# Designing a minibinder for the ZMYND11 bromodomain

A helical histidine, with an isoleucine one turn away, marks this site on the bromodomain of mouse zinc finger MYND domain-containing protein 11 (ZMYND11). A 92-residue minibinder faces the site with its second and third helices.

Target sequence: KKKHSNKQEMGTYLRFIVSRMKERAIDLNKKGKDSKHPMYRRLVHSAVDVPTIQEKVNEGKYRSYEEFKADAQLLLHNTVIFYGADSEQADIARMLYKDTCHELDEL

Starting binder: SRRRRDRRRVRRALKRILRRLRRRVVREARRSGMSIEEALELFALEAFQEALRVMADVLSRYEGEDYLERARDLREELIRSWEEFFEEMESL

This is the structural model for those sequences.
Amino acid sequence: KKKHSNKQEMGTYLRFIVSRMKERAIDLNKKGKDSKHPMYRRLVHSAVDVPTIQEKVNEGKYRSYEEFKADAQLLLHNTVIFYGADSEQADIARMLYKDTCHELDEL
Amino acid sequence: SRRRRDRRRVRRALKRILRRLRRRVVREARRSGMSIEEALELFALEAFQEALRVMADVLSRYEGEDYLERARDLREELIRSWEEFFEEMESL
């Protein structure tokens, strides 16, 4: 079932995908731990944020599935950078990204 | 080596981003009379996200062990540069 690109239909699919990301992201909201500096830790906490992606979907800011995938990939890279590639958080983020790509390929 | 080139490219980009952030923060603090810390709260996140996008661009070129290696390198650069920056800003 190939989805034709239009903004309204895309928005509906992206909202569905984001709701699944939110469920998994509960585990990603655990504190990062490796910098001593309080401001750095606040920036990390704010920058790894599924709600920001959700806000962009709700506001119709994604013009294509590729833009959404880019943000999903950024979330993965940020998580790996913040918590380390071997962290539980990175494992969750990798799974999230795989699931997201699979969902988009099914469209 | 490509590994050293990647690390150097990111380090330079981080320095540029932080130099720009420093200017914005100092200017806003002078204009409004707010503290340096308050001005950082207005602008630091955007700059941090720009830094992360630069690093993600580099990481997107790699897979497997090369990806993990670069991620460790770039994480070190990010932490070092931003901690040094915050220490500098505290001395203002």

All structures and outcomes here come from computed predictions of the interface, not from measurements. Each step mutates the reference, meaning the best binder so far, and only improvements carry forward.

Initially, binder helix 2 runs from target L43 and A47 to that histidine, H77, and its neighbor I81. Helix 3 covers target Y40 and the nearby loop.

## The surface around target H77 and Y40

Step 1, A56H, is predicted to be neutral and is not kept. The alanine touches only target H77, whereas histidine also reaches target L74 and hydrogen-bonds to target N78. Losses elsewhere, including binder R75's salt bridge to target D34, may offset these gains.

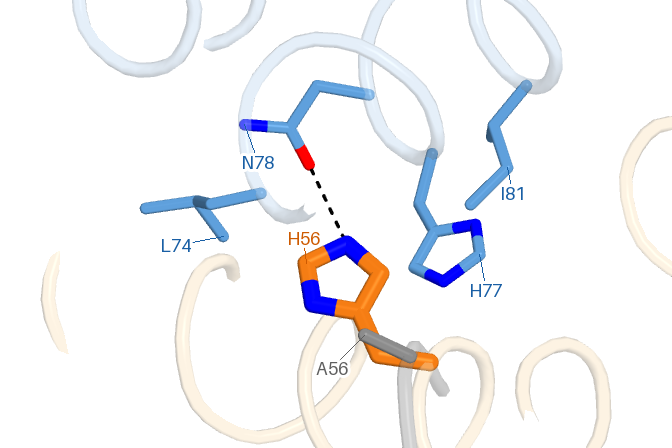
A56H beside target L74, H77, N78 and I81, with the old side chain gray, the new one orange and target residues blue. Throughout, dashed lines are the polar contacts of just the one model drawn; the description keeps to bonds found in a majority of the models.

Under L42E, A56S and L78N in step 2, predicted binding is better, making this the reference. Binder position 78 trades packing against target Y40 for a hydrogen bond to it and contact with I81. An amide may suit the tyrosine's polar hydroxyl, though no mutation is tested alone. Binder S56 still rests against target H77, and position 42 has no steady contact.

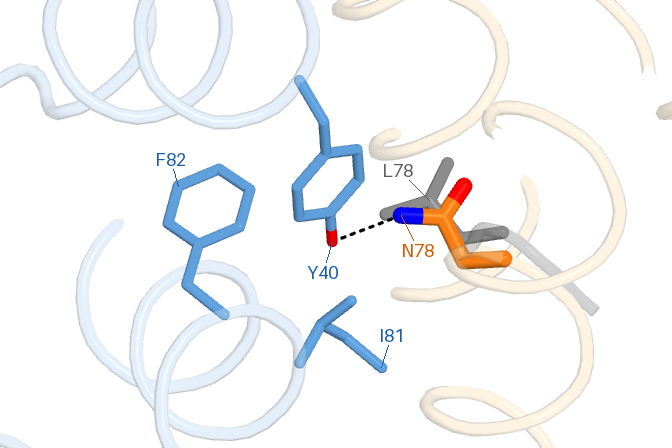
L78N with target Y40, I81 and F82.

In step 3, F48L leaves modelled engagement comparable to the reference, which stands. The phenyl ring spans target Y40, L43, V44, A47 and F82, while leucine retains only L43 and F82. New contacts, including a salt bridge from binder E37 to target R42, may compensate.

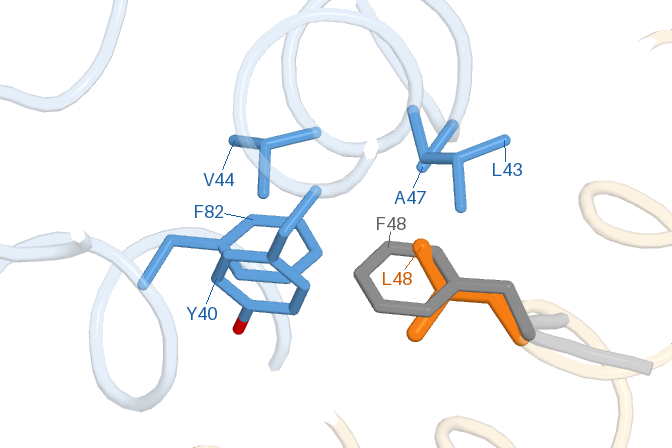
F48L with target Y40, L43, V44, A47 and F82.

## The interface margins

Step 4's K15R, L68G and I79G variant performs better in prediction and becomes the reference. Glycine at 79 gives up most of the packing on target Y40, position 68 still only grazes target A85, and position 15 stays off the interface. Binder S56 gains hydrogen bonds to target H77. Removing bulk may let the helices settle differently, but the mutations' roles cannot be separated.

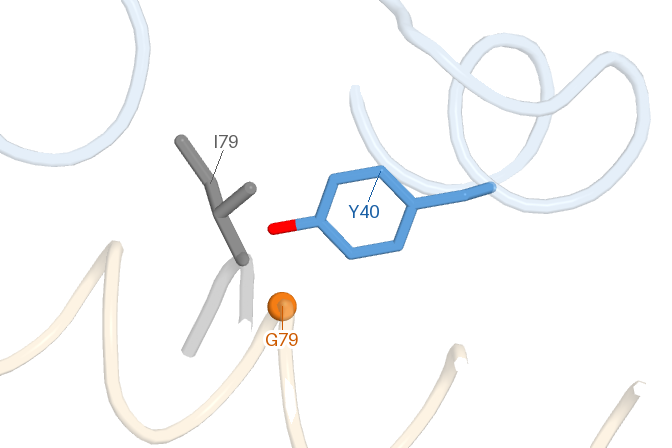
I79G with target Y40.

Step 5, F43A, is a neutral change in the model and is dropped. Neither side chain contacts the target consistently, suggesting that this ring is dispensable for the interface.

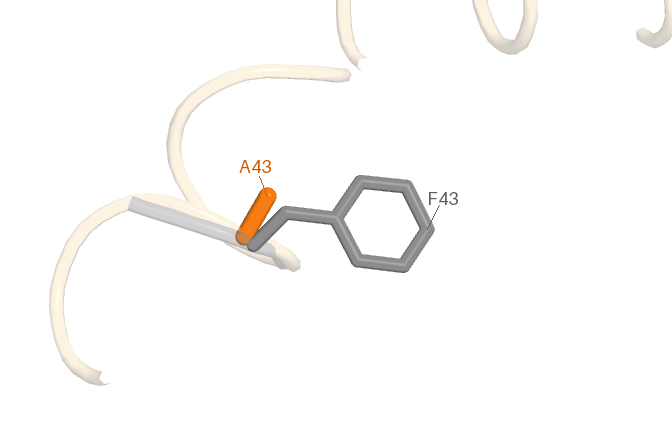
F43A, with no target residue near enough to draw.

With R70L in step 6, predicted binding improves, giving a new reference. Neither residue holds a target contact, and binder A71 loses its packing on target V80, so the contacts do not explain the gain.

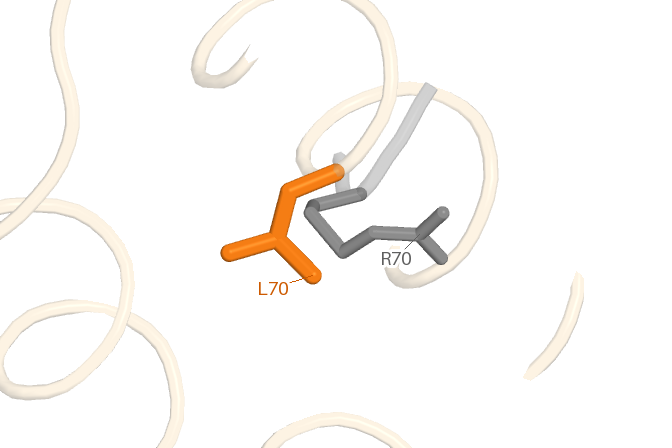
R70L, with no target residue near enough to draw.

## The patch from target M39 to N78

In step 7, A44M, L45N and N78W reduce modelled engagement and are discarded. Methionine extends from target L43 to M39 and Y40, but asparagine at 45 loses target S46 and A47. Tryptophan keeps a hydrogen bond to target Y40 and adds packing there and on F82. The binder shifts, perhaps to accommodate the extra bulk.

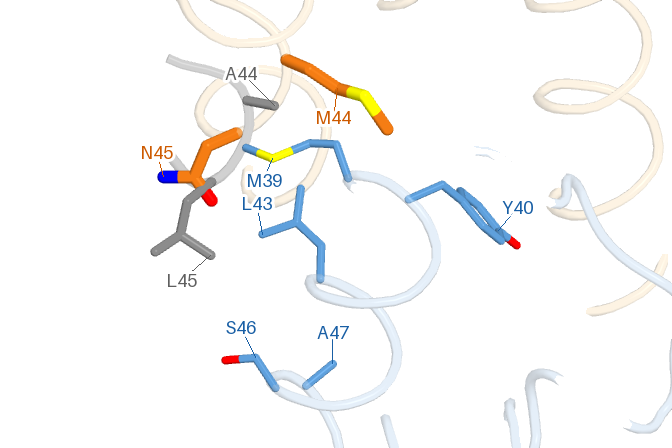
L45N and A44M with target M39, Y40, L43, S46 and A47.

Step 8's L52N variant is predicted to be on par with the reference and is not adopted. Asparagine keeps leucine's contact with target N78 but loses L74, and binder Q49 loses its hydrogen bond to the target A47 backbone. A polar residue of similar size appears tolerable here.

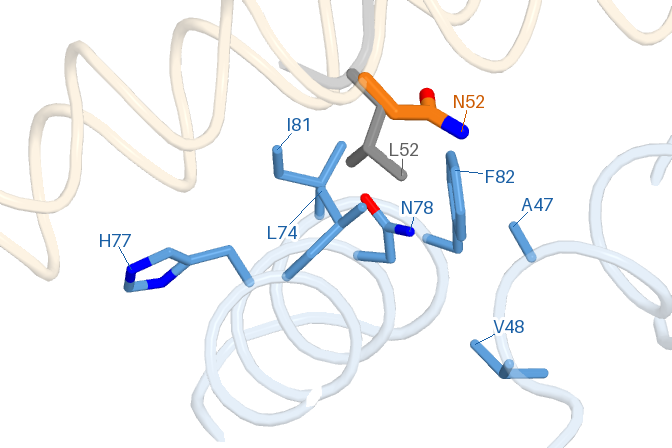
L52N with target A47, V48, L74, H77, N78, I81 and F82.

Step 9, combining F43Y, L52R and S60D, is a large predicted setback. Arginine keeps leucine's partners and hydrogen-bonds to the target A47 backbone, while binder Q49 loses its bond there. Aspartate bonds to target Q73 and H77, which serine only brushes, and binder position 43 remains out of contact. Partly burying two charges may cost more than these bonds repay.

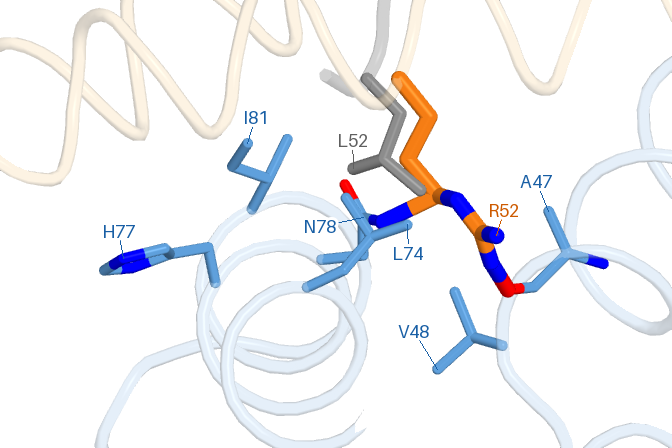
L52R with target A47, V48, L74, H77, N78 and I81.

Under G79R, W82A and F86L in step 10, expected binding is worse. Arginine now lies against target Y40, and leucine preserves phenylalanine's contacts with target H37, M39 and Y40. Alanine at 82 keeps target Y40 but loses L43. Reduced aromatic surface is a plausible cause, though it is not isolated.

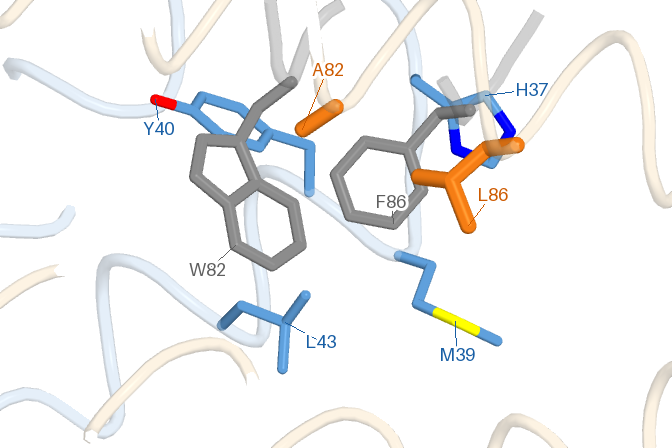
F86L and W82A with target H37, M39, Y40 and L43.

## Along binder helix 2

In step 11, L52S, R53V and S56T sharply reduce predicted engagement. Serine scarcely reaches leucine's partners, target L74 and N78. Valine retains target L74, while threonine widens its packing but loses the hydrogen bond to target H77. An underfilled position 52, the missing bond and two β-branched residues, which helices disfavor, could all contribute.

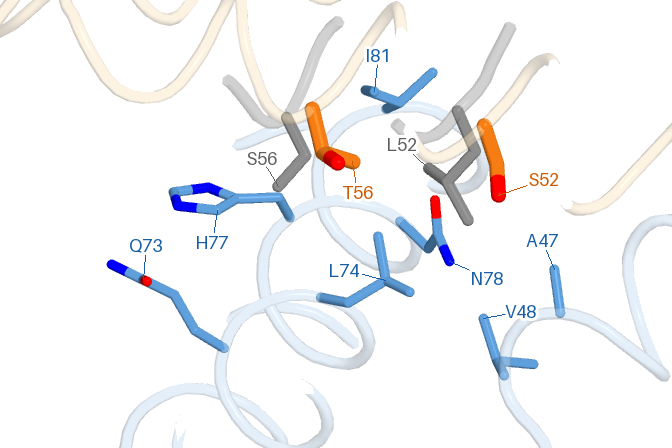
S56T and L52S with target A47, V48, Q73, L74, H77, N78 and I81.

Step 12's L59Q variant performs far worse than the reference in prediction. Leucine lies against target H77 and I81, whereas with glutamine the binder cannot be placed reliably. This single mutation suggests that nonpolar packing here helps anchor the interface.

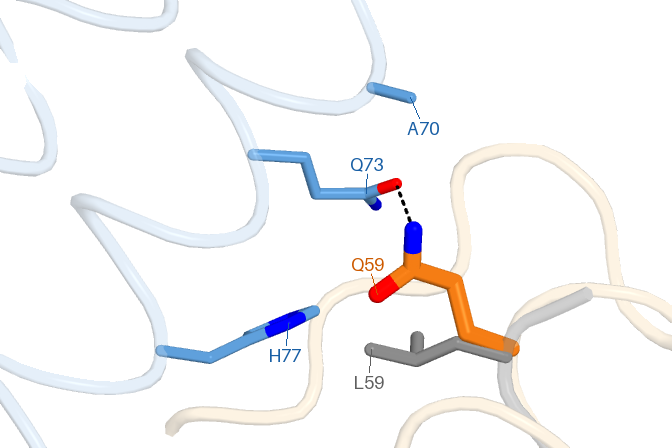
L59Q with target A70, Q73 and H77, the old binder overlaid on the new pose.

Step 13, with A13E, L45V and Q49N, is a major computed setback. Valine holds target L43 but loses S46 and A47, and asparagine fails to make glutamine's hydrogen bond to the A47 backbone. Position 13 stays off the interface, while binder Y67 loses target H77. Shorter side chains may leave this patch uncovered, although step 8 loses the Q49 bond without evident cost.

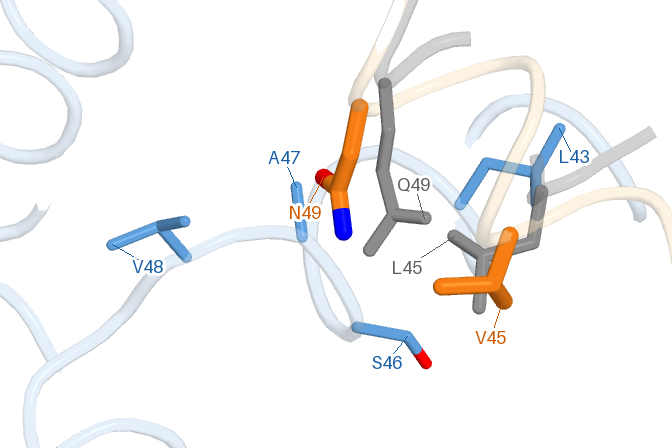
L45V and Q49N with target L43, S46, A47 and V48.

Under F43L, M55F and D66E in step 14, predicted binding is essentially unaffected, and the reference stays. Phenylalanine meets target I81 just as methionine does, so either hydrophobic group seems to serve. Binder positions 43 and 66 have no lasting contact before or after.

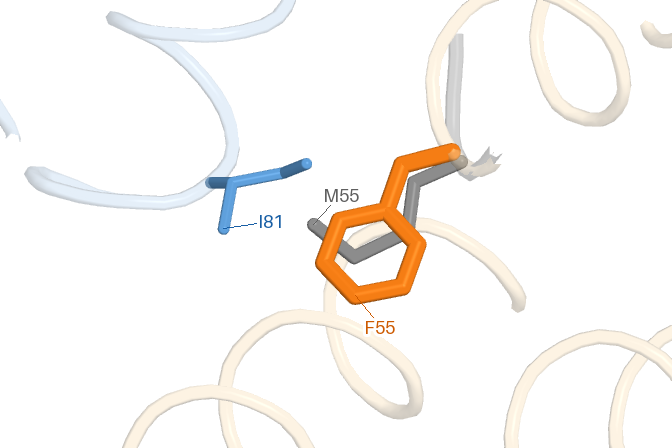
M55F with target I81.

## The central patch and the backbone at target I81

In step 15, L52Y, A71F and R75W greatly reduce modelled engagement, leaving no trustworthy pose. In the reference, binder L52 touches target L74 and N78, A71 skims target V80, and R75 hydrogen-bonds to the backbone of target I81 and F82. Three aromatics may crowd the interface, and tryptophan is unlikely to reproduce arginine's bonds.

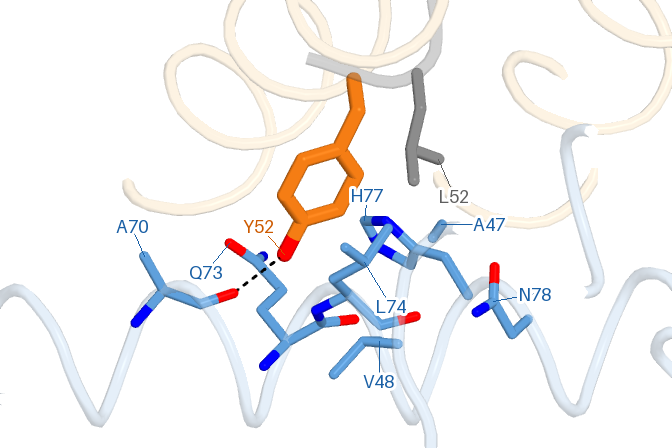
L52Y with target A47, V48, A70, Q73, L74, H77 and N78.

Step 16's F48Y, L52F and W82F variant is predicted to fare much worse than the reference. Positions 48 and 82 keep their partners, tyrosine adds a hydrogen bond to target N78, and binder F52 spreads onto target V48, H77 and I81. However, binder R53 loses target L74 and binder L59 loses target H77, suggesting that added bulk props helix 2 away.

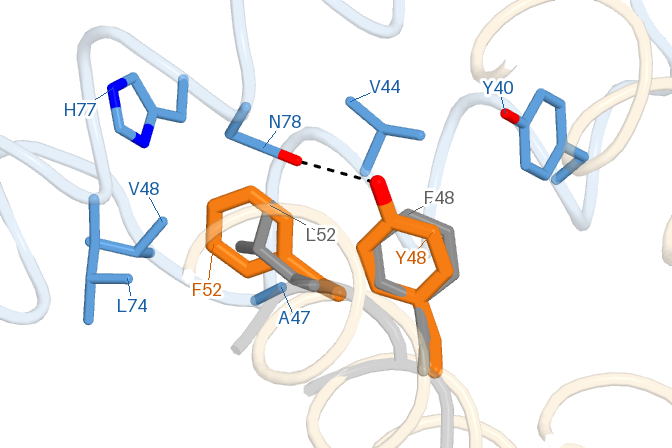
F48Y and L52F with target Y40, V44, A47, V48, L74, H77 and N78.

Step 17, with F48I, R75L and N78I, is a large predicted setback. Isoleucine at 48 loses target V44 and A47. The nonpolar residues at 75 and 78 touch target I81 but give up the hydrogen bonds to the target backbone and Y40, respectively. The pose moves, so those bonds may help align the binder.

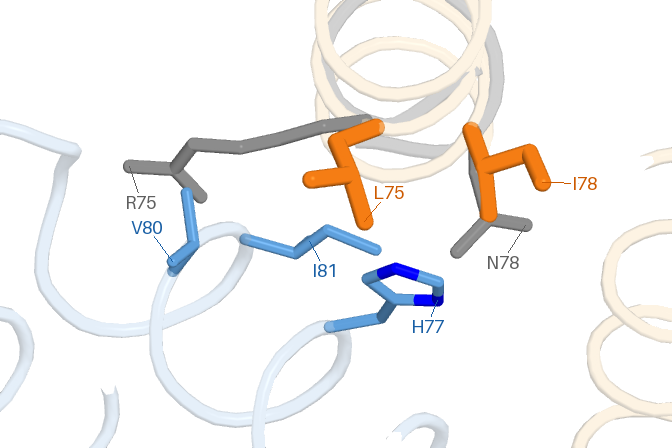
R75L and N78I with target H77, V80 and I81, the old binder overlaid on the new pose.

## The whole interface

The best design is the step 6 reference, carrying K15R, L42E, A56S, L68G, R70L, L78N and I79G. Its interface is confidently modelled and predicted to be far better than the starting one.

Final binder: SRRRRDRRRVRRALRRILRRLRRRVVREARRSGMSIEEALEEFALEAFQEALRVMSDVLSRYEGEDYGELARDLREENGRSWEEFFEEMESL

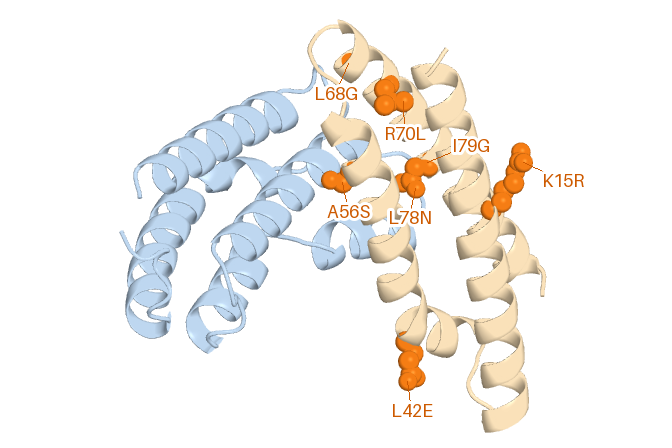
The final complex, with the target pale blue, the binder pale orange and side chains that differ from the start as orange spheres.

The predictions favor a nonpolar binder face supported by hydrogen bonds. The clearest case is leucine at 59, against target H77 and I81. Combined mutations also support keeping binder L45 over target L43, S46 and A47, and aromatic W82 and F86 around target Y40. The favored polar pairs, also inferred from combinations, are binder S56 with target H77, binder N78 with target Y40, and binder R75 with the backbone of target I81 and F82.

In the models, binder position 48 accepts phenylalanine or leucine, 52 leucine or asparagine, and 55 methionine or phenylalanine. The predictions disfavor glutamine at 59, along with combinations that shorten 45 or make 52 very small, aromatic or charged. Extra contacts alone do not ensure better predicted binding, especially when they displace existing ones.